User: The target is a putative Fis-like DNA-binding protein.

Target sequence: MTTEKPKKSAEEADLPTPLRHNVQQAIRQYLEDMGQSEPESLYRTLMAQVEPPLIEEVLRFTQGNQSKTAKILGMTRNTLRSKLNRYDIPVRNGNY

Starting antibody Fv: VH: EVQLVQSGAEVKKPGSSVKVSCKASGYSFLSYYMHWVRQAPGQGLEWIGEIIPLFVFTKYNQKFKDRATLTVDKSTSTAYMELSSLRSEDTAVYYCARAYSIESSLYFDVWGQGTLVTVSS VL: DIQMTQSPSSVSASVGDRVTITCKASQSILNHLAWYQQKPGKSPKLLIYKAGNLNSGVPSRFSDSGSGTDFTLTISSLQPEDFATYFCQQRYIEPLTFGGGTKVEIK

Modelled complex:
């Protein structure tokens, strides 16, 4: 009697890996590659790869309304504008 | 010291695929966006797409979305661009380019030397 | 796609000349513009990014001006190594697009 594990289906292949796992794996790999070096830019590296897509999607939802975007993100408008400038995120009037 | 070194020129038949490599050195490969750009002979530059090596996140120019695949090998600090279903119009020099800073994906301050891909019957 | 129209397509100039190249966007891109230099057979080199920021190692004779839709690159005193093709680039509006280029040639 053979023990058969079902082959993963196309549906299972499409399931997203949990965000927590993706972050853990990426950071573990980053730290291993650095060895004994101090990772002074690690927080900036992570945020620079996470915050832009987050902000862009909320801007798309609000059709470029920065006041509404800042409110949804739970930050001040000044903080949002600082991040838009830092990440060079474009702000379009209504047409995303 | 910061360098992007690409694989050598290729000659391909229509309908085939090509995979160009881009080996990075002298900087934190996982921290910077990597872009791919092409230039047909005597013509301007055309953006293919970008990849973020840390999370292997990609974004493509819609023109190439169905034919281009961007990947990385984190252990060798190498980026790859594969273009399938090649046509004669795909004859171009293909460049990899690194974003200027870890915080922006807009401006490319380091470029590979370019890889000529020739598609002919 | 946003159209980035450069003019002139070519310019003939002598060493020491002041050269001005224009780039016009089909829609406002605020100040989100970069300039690249490309010599024959070579990869592009970033000159200026995000309105007035010279990339490291770029001579001060290079400058830019403009915002919105109309932008210029100026070479205040042309040098022999400046004969090249110049491209503008934007990504304020997806997809990332380049201008068609302006070739600066020896007169």
């Amino acid at each position: 009697m053979t023990t058969e594990k079902p082959k993963k289906s196309a549906e299972e292949a499409d399931l997203p890996t949990p965000l927590r796992h993706n972050v853990q794996q990426a950071i573990r790999q980053y730290l291993e590659d650095m060895g004994q070096s101090e990772p002074e830019s690690l927080y900036r590296t992570l945020m620079a790869q996470v915050e832009p897509p987050l902000i862009e999607e909320v801007l798309r939802f609000t059709q470029g309304n920065q006041s509404k975007t800042a409110k949804i993100l739970g930050m001040t408008r000044n903080t949002l504008r600082s991040k838009l400038n830092r990440y060079d995120i474009p702000v379009r009037n209504g047409n995303y | 010291e910061v360098q992007l070194v690409q694989s050598g020129a290729e000659v391909k038949k229509p309908g085939s695929s090509v995979k160009v490599s881009c080996k990075a050195s002298g900087y934190s490969f996982l921290s910077y966006y990597m872009h791919w750009v092409r230039q047909a002979p005597g013509q301007g530059l055309e953006w293919i797409g970008e990849i973020i090596p840390l999370f292997v996140f990609t974004k493509y120019n819609q023109k190439f979305k169905d034919r281009a695949t961007l990947t990385v090998d984190k252990s060798t600090s190498t980026a790859y661009m594969e273009l399938s279903s090649l046509r004669s119009e795909d004859t171009a020099v293909y460049y990899c380019a690194r974003a200027y800073s870890i915080e922006s994906s807009l401006y490319f301050d380091v470029w590979g030397q370019g890889t000529l891909v020739t598609v002919s019957s | 796609d946003i159209q980035m129209t450069q003019s002139p397509s070519s310019v003939s100039a002598s060493v020491g000349d002041r050269v001005t190249i224009t780039c016009k966007a089909s829609q406002s891109i605020l100040n989100h513009l970069a300039w690249y230099q490309q010599k024959p057979g070579k990869s592009p080199k970033l000159l200026i990014y995000k309105a007035g920021n010279l990339n490291s190692g770029v001579p001060s004779r290079f400058s830019d001006s403009g915002s919105g839709t109309d932008f210029t690159l100026t070479i205040s005193s042309l040098q022999p190594e400046d004969f090249a093709t110049y491209f503008c680039q934007q990504r304020y509006i997806e997809p990332l697009t380049f201008g068609g280029g302006t070739k600066v040639e020896i007169k």

Reply: All structures and binding effects described here are computed predictions, not laboratory measurements.

User: Numbering sequentially along the antibody's heavy (HC) and light (LC) chains, round one puts methionine in place of HC Ile52, which rests against target Gln49, and threonine in place of HC Phe57, which lacks steady contact. How would you describe the impact on binding?

Reply: Positive, the prediction says, so both carry forward. Met52 still meets target Gln49, and Thr57 has no stable partner. The pose shifts, and Gln49 trades its hydrogen bond from HC Leu30 to HC Tyr33. That resettling may explain the gain.

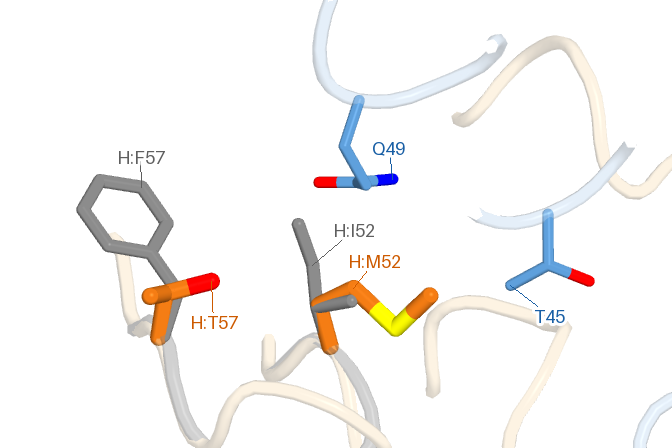
HC Met52 and Thr57 with target Thr45 and Gln49; old side chains are gray, new ones orange and target residues blue. The close-ups each come from a single predicted structure, whose polar contacts are dashed; some don't hold up in repeat predictions, and the text doesn't count them.

User: Round two puts tyrosine in place of LC Arg91, which lacks steady contact, and phenylalanine in place of LC Tyr92, which touches target Pro90. Is that likely to harm binding?

Reply: No, it is predicted to help, and both join the running best. In a shifted pose, Tyr91 lies against target Asp88 and Phe92 keeps Pro90. The added packing may outweigh the hydrogen bonds lost between HC and Asp88.

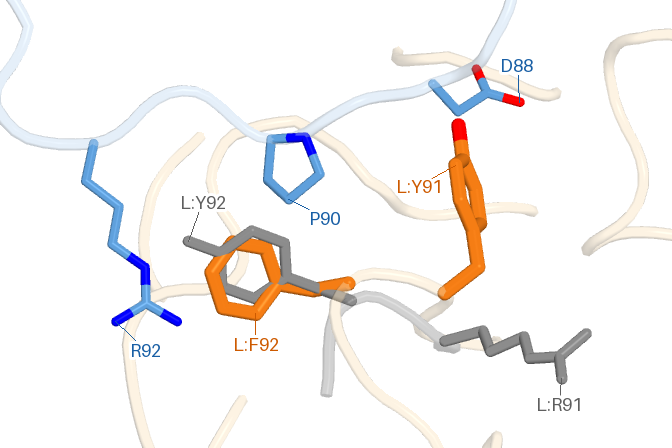
LC Tyr91 and Phe92 with target Asp88, Pro90 and Arg92.

User: Round three tries isoleucine in place of HC Tyr33, hydrogen-bonded to target Gln49, and arginine in place of HC Ser105, which grazes target Asp88. Does this outperform the running best?

Reply: No, they are predicted to perform alike, so neither mutation stays. Ile33 loses the bond, while Arg105 reaches target Pro52 and bonds to Tyr87's backbone, perhaps an even trade.

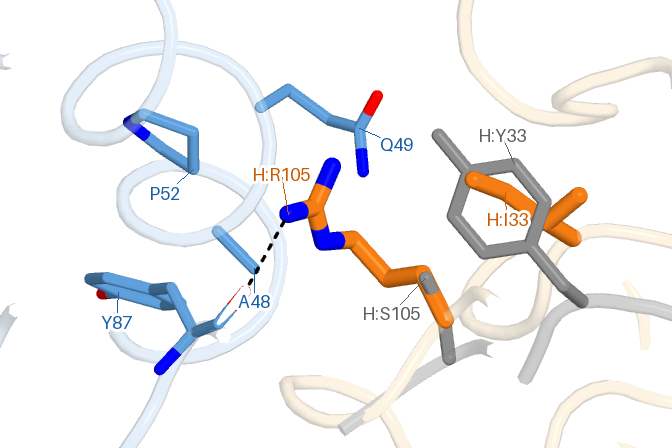
HC Ile33 and Arg105 with target Gln49, Pro52 and Tyr87.

User: Would isoleucine in place of that HC Ser105, plus leucine in place of LC Tyr91, which leans on target Asp88, make the binder better?

Reply: Probably not; modelled binding looks far worse. No reliable pose emerges, so contacts cannot explain why.

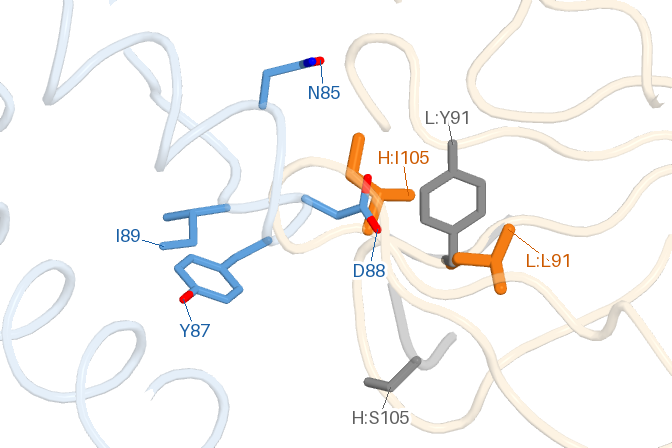
HC Ile105 and LC Leu91, overlaid on the earlier pose, with target Tyr87 and Asp88.

User: Round five has tyrosine in place of HC Phe55, touching target Ala26 and Gln49, and valine in place of HC Ile102, touching target Arg44. Does binding drop?

Reply: Yes, predicted binding drops. Tyr55 keeps only Ala26, and Val102 meets target Thr45 instead of Arg44. Either the added hydroxyl or the shorter side chain could spoil the fit.

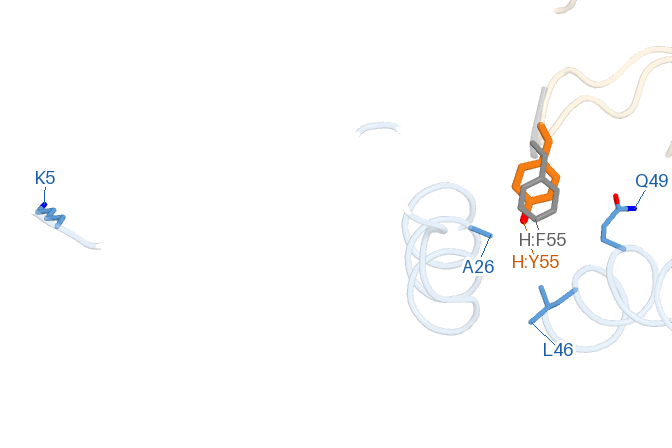
HC Tyr55 with target Ala26, Leu46 and Gln49.

User: Tag round six better, worse or tie: tyrosine in place of LC Phe92, against target Pro90, and lysine in place of LC Glu94, without steady contact.

Reply: A predicted tie, so the running best stands. Tyr92 keeps Pro90 and hydrogen-bonds to target Arg92, while Lys94 stays unengaged. Competition from water may make that bond worth little.

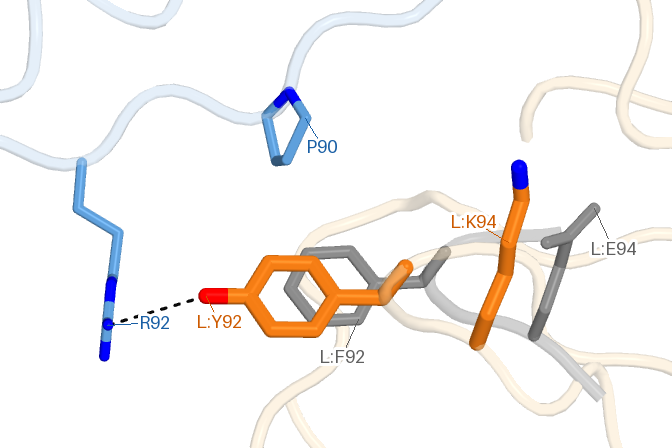
LC Tyr92 and Lys94 with target Pro90 and Arg92.

User: Round seven puts glutamate in place of HC Ile102, against target Arg44, and asparagine in place of LC His32, which touches target Asp88 and Pro90 and bonds to Asp88's backbone. What is the impact?

Reply: Strongly negative, as modelled. Glu102 bonds to target Ser41 and forms a salt bridge with Arg44, but HC Glu103 loses its own bridge there. Asn32 only skims Asp88 and Pro90. Competing glutamates and a looser LC contact may both contribute.

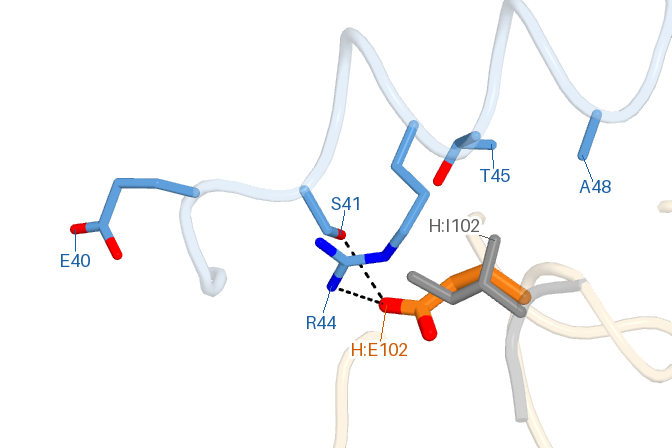
HC Glu102 with target Ser41 and Arg44.

User: Round eight puts alanine in place of HC Tyr33, bonded to target Gln49, and tyrosine in place of LC His32, on target Asp88 and Pro90. Is that likely harmful?

Reply: No, it is expected to be neutral, and neither is kept. Both hydrogen bonds disappear, but Tyr32 preserves the packing, and HC Leu54 and Phe55 gain hydrophobic contacts that may compensate.

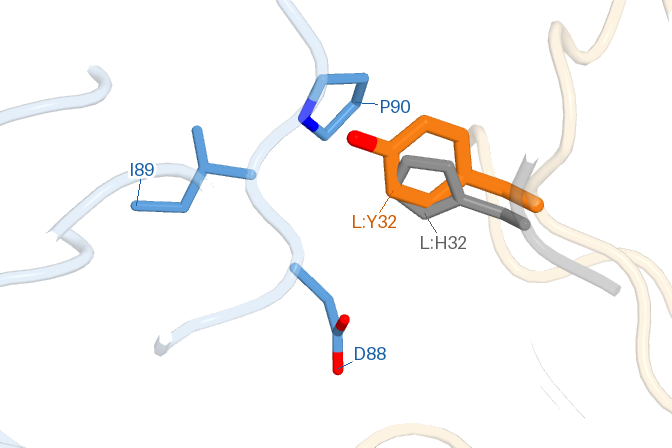
LC Tyr32 with target Asp88 and Pro90.

User: Does proline in place of HC Tyr33, target Gln49's partner, with tyrosine in place of HC Ile102, target Arg44's partner, outperform the running best?

Reply: No, it is predicted to underperform. Pro33 loses contact. Tyr102 spreads over target Ser41, Arg44 and Thr45, bonding to Ser41, while HC Ser31 loses its bond to Thr45. Either proline's rigidity or tyrosine's bulk could be responsible.

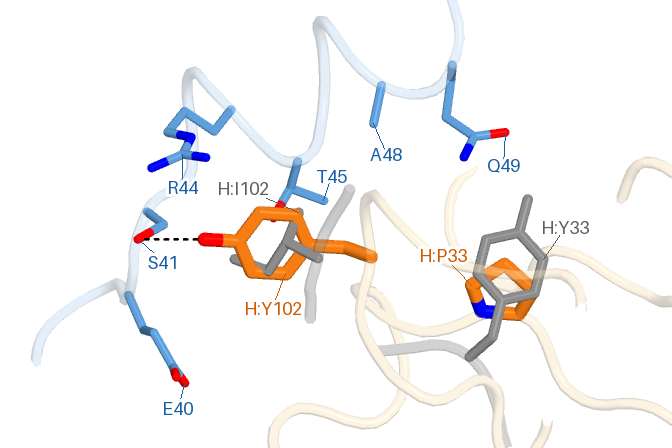
HC Pro33 and Tyr102 with target Ser41, Arg44, Thr45 and Gln49.

User: Round ten repeats tyrosine in place of HC Ile102, now with tyrosine in place of LC Phe92, on target Pro90. Would that improve the binder?

Reply: Probably not; computed binding looks worse. Tyr102 touches target Glu40, Ser41 and Arg44, and Tyr92 adds a bond to target Arg92. Since Tyr92 features in round six's tie, suspicion falls on the bulky Tyr102.

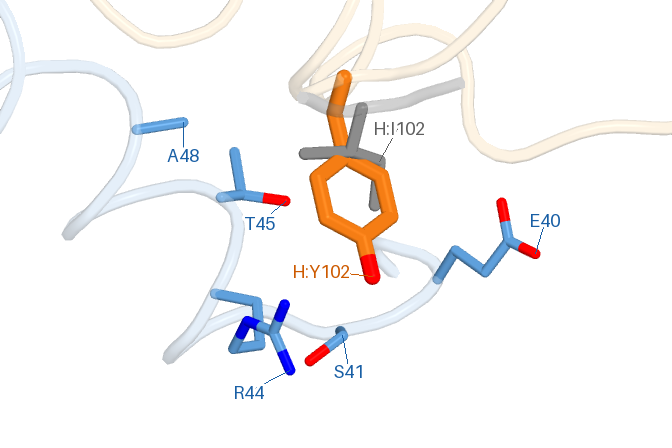
HC Tyr102 with target Glu40, Ser41 and Arg44.

User: Judge tyrosine in place of HC Ile102 alongside phenylalanine in place of HC Tyr32, which has no lasting target contact. Does binding drop?

Reply: Yes, predicted binding falls steeply. Tyr102 meets the same three target residues and bonds to Glu40, while Phe32 remains unengaged. The contacts don't explain the larger loss.

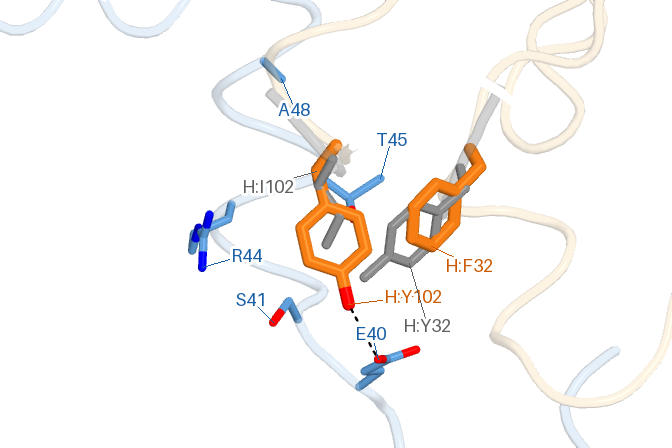
HC Phe32 and Tyr102 with target Glu40, Ser41 and Arg44.

User: Round twelve has tyrosine in place of LC Phe92, on target Pro90, and serine in place of LC Ile93, without steady contact. Better, worse or tie?

Reply: A computed tie, leaving the running best unchanged. Tyr92 holds Pro90 and Ser93 finds no partner, suggesting that either aromatic ring can cover the proline.

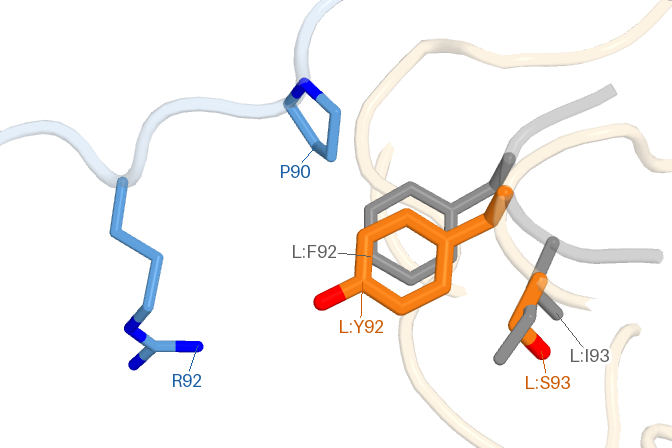
LC Tyr92 and Ser93 with target Pro90 and Arg92.

User: Round thirteen puts glutamine in place of HC Ile102, on target Arg44, and histidine in place of LC Lys50, which bonds to target Asn85's backbone and salt-bridges Asp88. How is binding affected?

Reply: Very negatively, by prediction. Gln102 hydrogen-bonds to target Arg44 and Thr45, but His50 loses both of lysine's interactions and merely brushes Asp88. The shorter, mostly neutral histidine and the loss of hydrophobic isoleucine could each be costly.

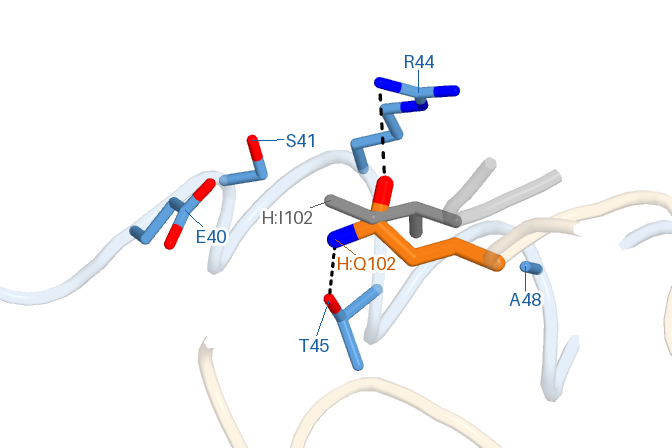
HC Gln102 with target Arg44 and Thr45.

User: Round fourteen tries tyrosine in place of HC Ser28, which grazes target Tyr30 and Glu40, and aspartate in place of the unengaged LC Ile93. Is that likely harmful?

Reply: No, it is predicted to be beneficial, and both enter the running best. Tyr28 settles against target Met34 and Glu40, while Asp93 forms a salt bridge with target Arg92, which LC Phe92 now also touches. Broader packing and charge pairing may both help.

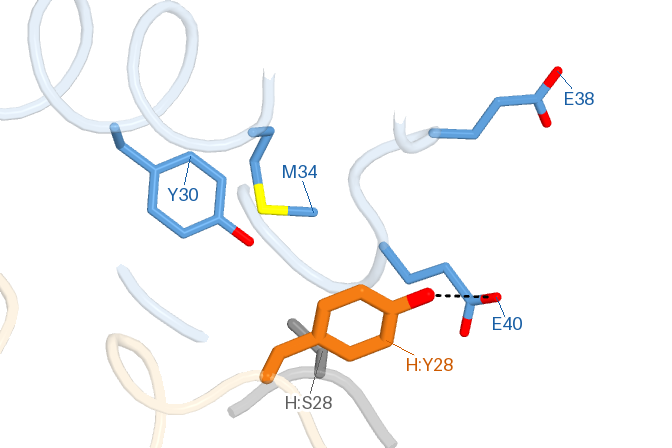
HC Tyr28 with target Tyr30, Met34 and Glu40.

User: Round fifteen puts tyrosine in place of LC His32, on target Asp88 and Pro90, and serine in place of LC Asp93, paired with target Arg92. Does it outperform the running best?

Reply: No, their modelled binding is similar, so neither is adopted. Tyr32 keeps the packing and bonds to target Ile89's backbone instead of Asp88's. Ser93 loses the salt bridge, which hints that it is dispensable, unless Tyr32 compensates.

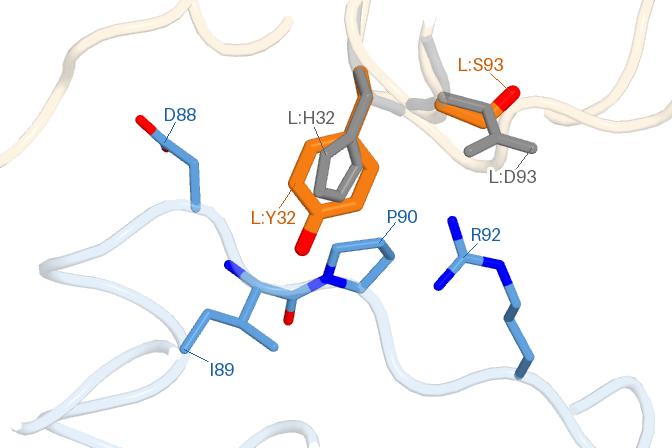
LC Tyr32 and Ser93 with target Asp88, Ile89, Pro90 and Arg92.

User: Which design is best overall?

Reply: Round fourteen's, carrying HC Tyr28, Met52 and Thr57 with LC Tyr91, Phe92 and Asp93. Its predicted binding is far better than the starting design's, with moderate confidence in the interface.

Its sequence: VH: EVQLVQSGAEVKKPGSSVKVSCKASGYYFLSYYMHWVRQAPGQGLEWIGEIMPLFVTTKYNQKFKDRATLTVDKSTSTAYMELSSLRSEDTAVYYCARAYSIESSLYFDVWGQGTLVTVSS VL: DIQMTQSPSSVSASVGDRVTITCKASQSILNHLAWYQQKPGKSPKLLIYKAGNLNSGVPSRFSDSGSGTDFTLTISSLQPEDFATYFCQQYFDEPLTFGGGTKVEIK

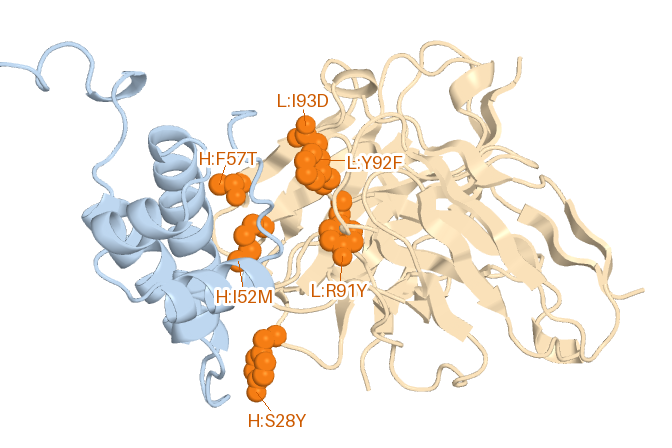
The final complex, with the target pale blue, the binder pale orange and mutated side chains as orange spheres.

User: What does this target want from a binder?

Reply: Along the target's helices, the predictions favor hydrophobic and aromatic side chains: HC Tyr28 on Met34, HC Leu30 and Leu54 on Tyr30, and HC Met52 and Phe55 on Gln49. At target Arg44 they favor the branched, nonpolar HC Ile102 beside the acidic HC Glu103.

Around target Asp88 and Pro90, they favor rings at LC 32, 91 and 92, with LC Lys50 reaching target Asn85. An acid at LC 93 complements target Arg92 but may be optional.

They argue against replacing HC Ile102, since every variant with valine, glutamate, glutamine or tyrosine there fares worse, even with new hydrogen bonds. Variants with HC Tyr55 or Ile105, or LC Asn32, His50 or Leu91, also lose ground. Because all the mutations come in pairs, each single-position preference remains an inference.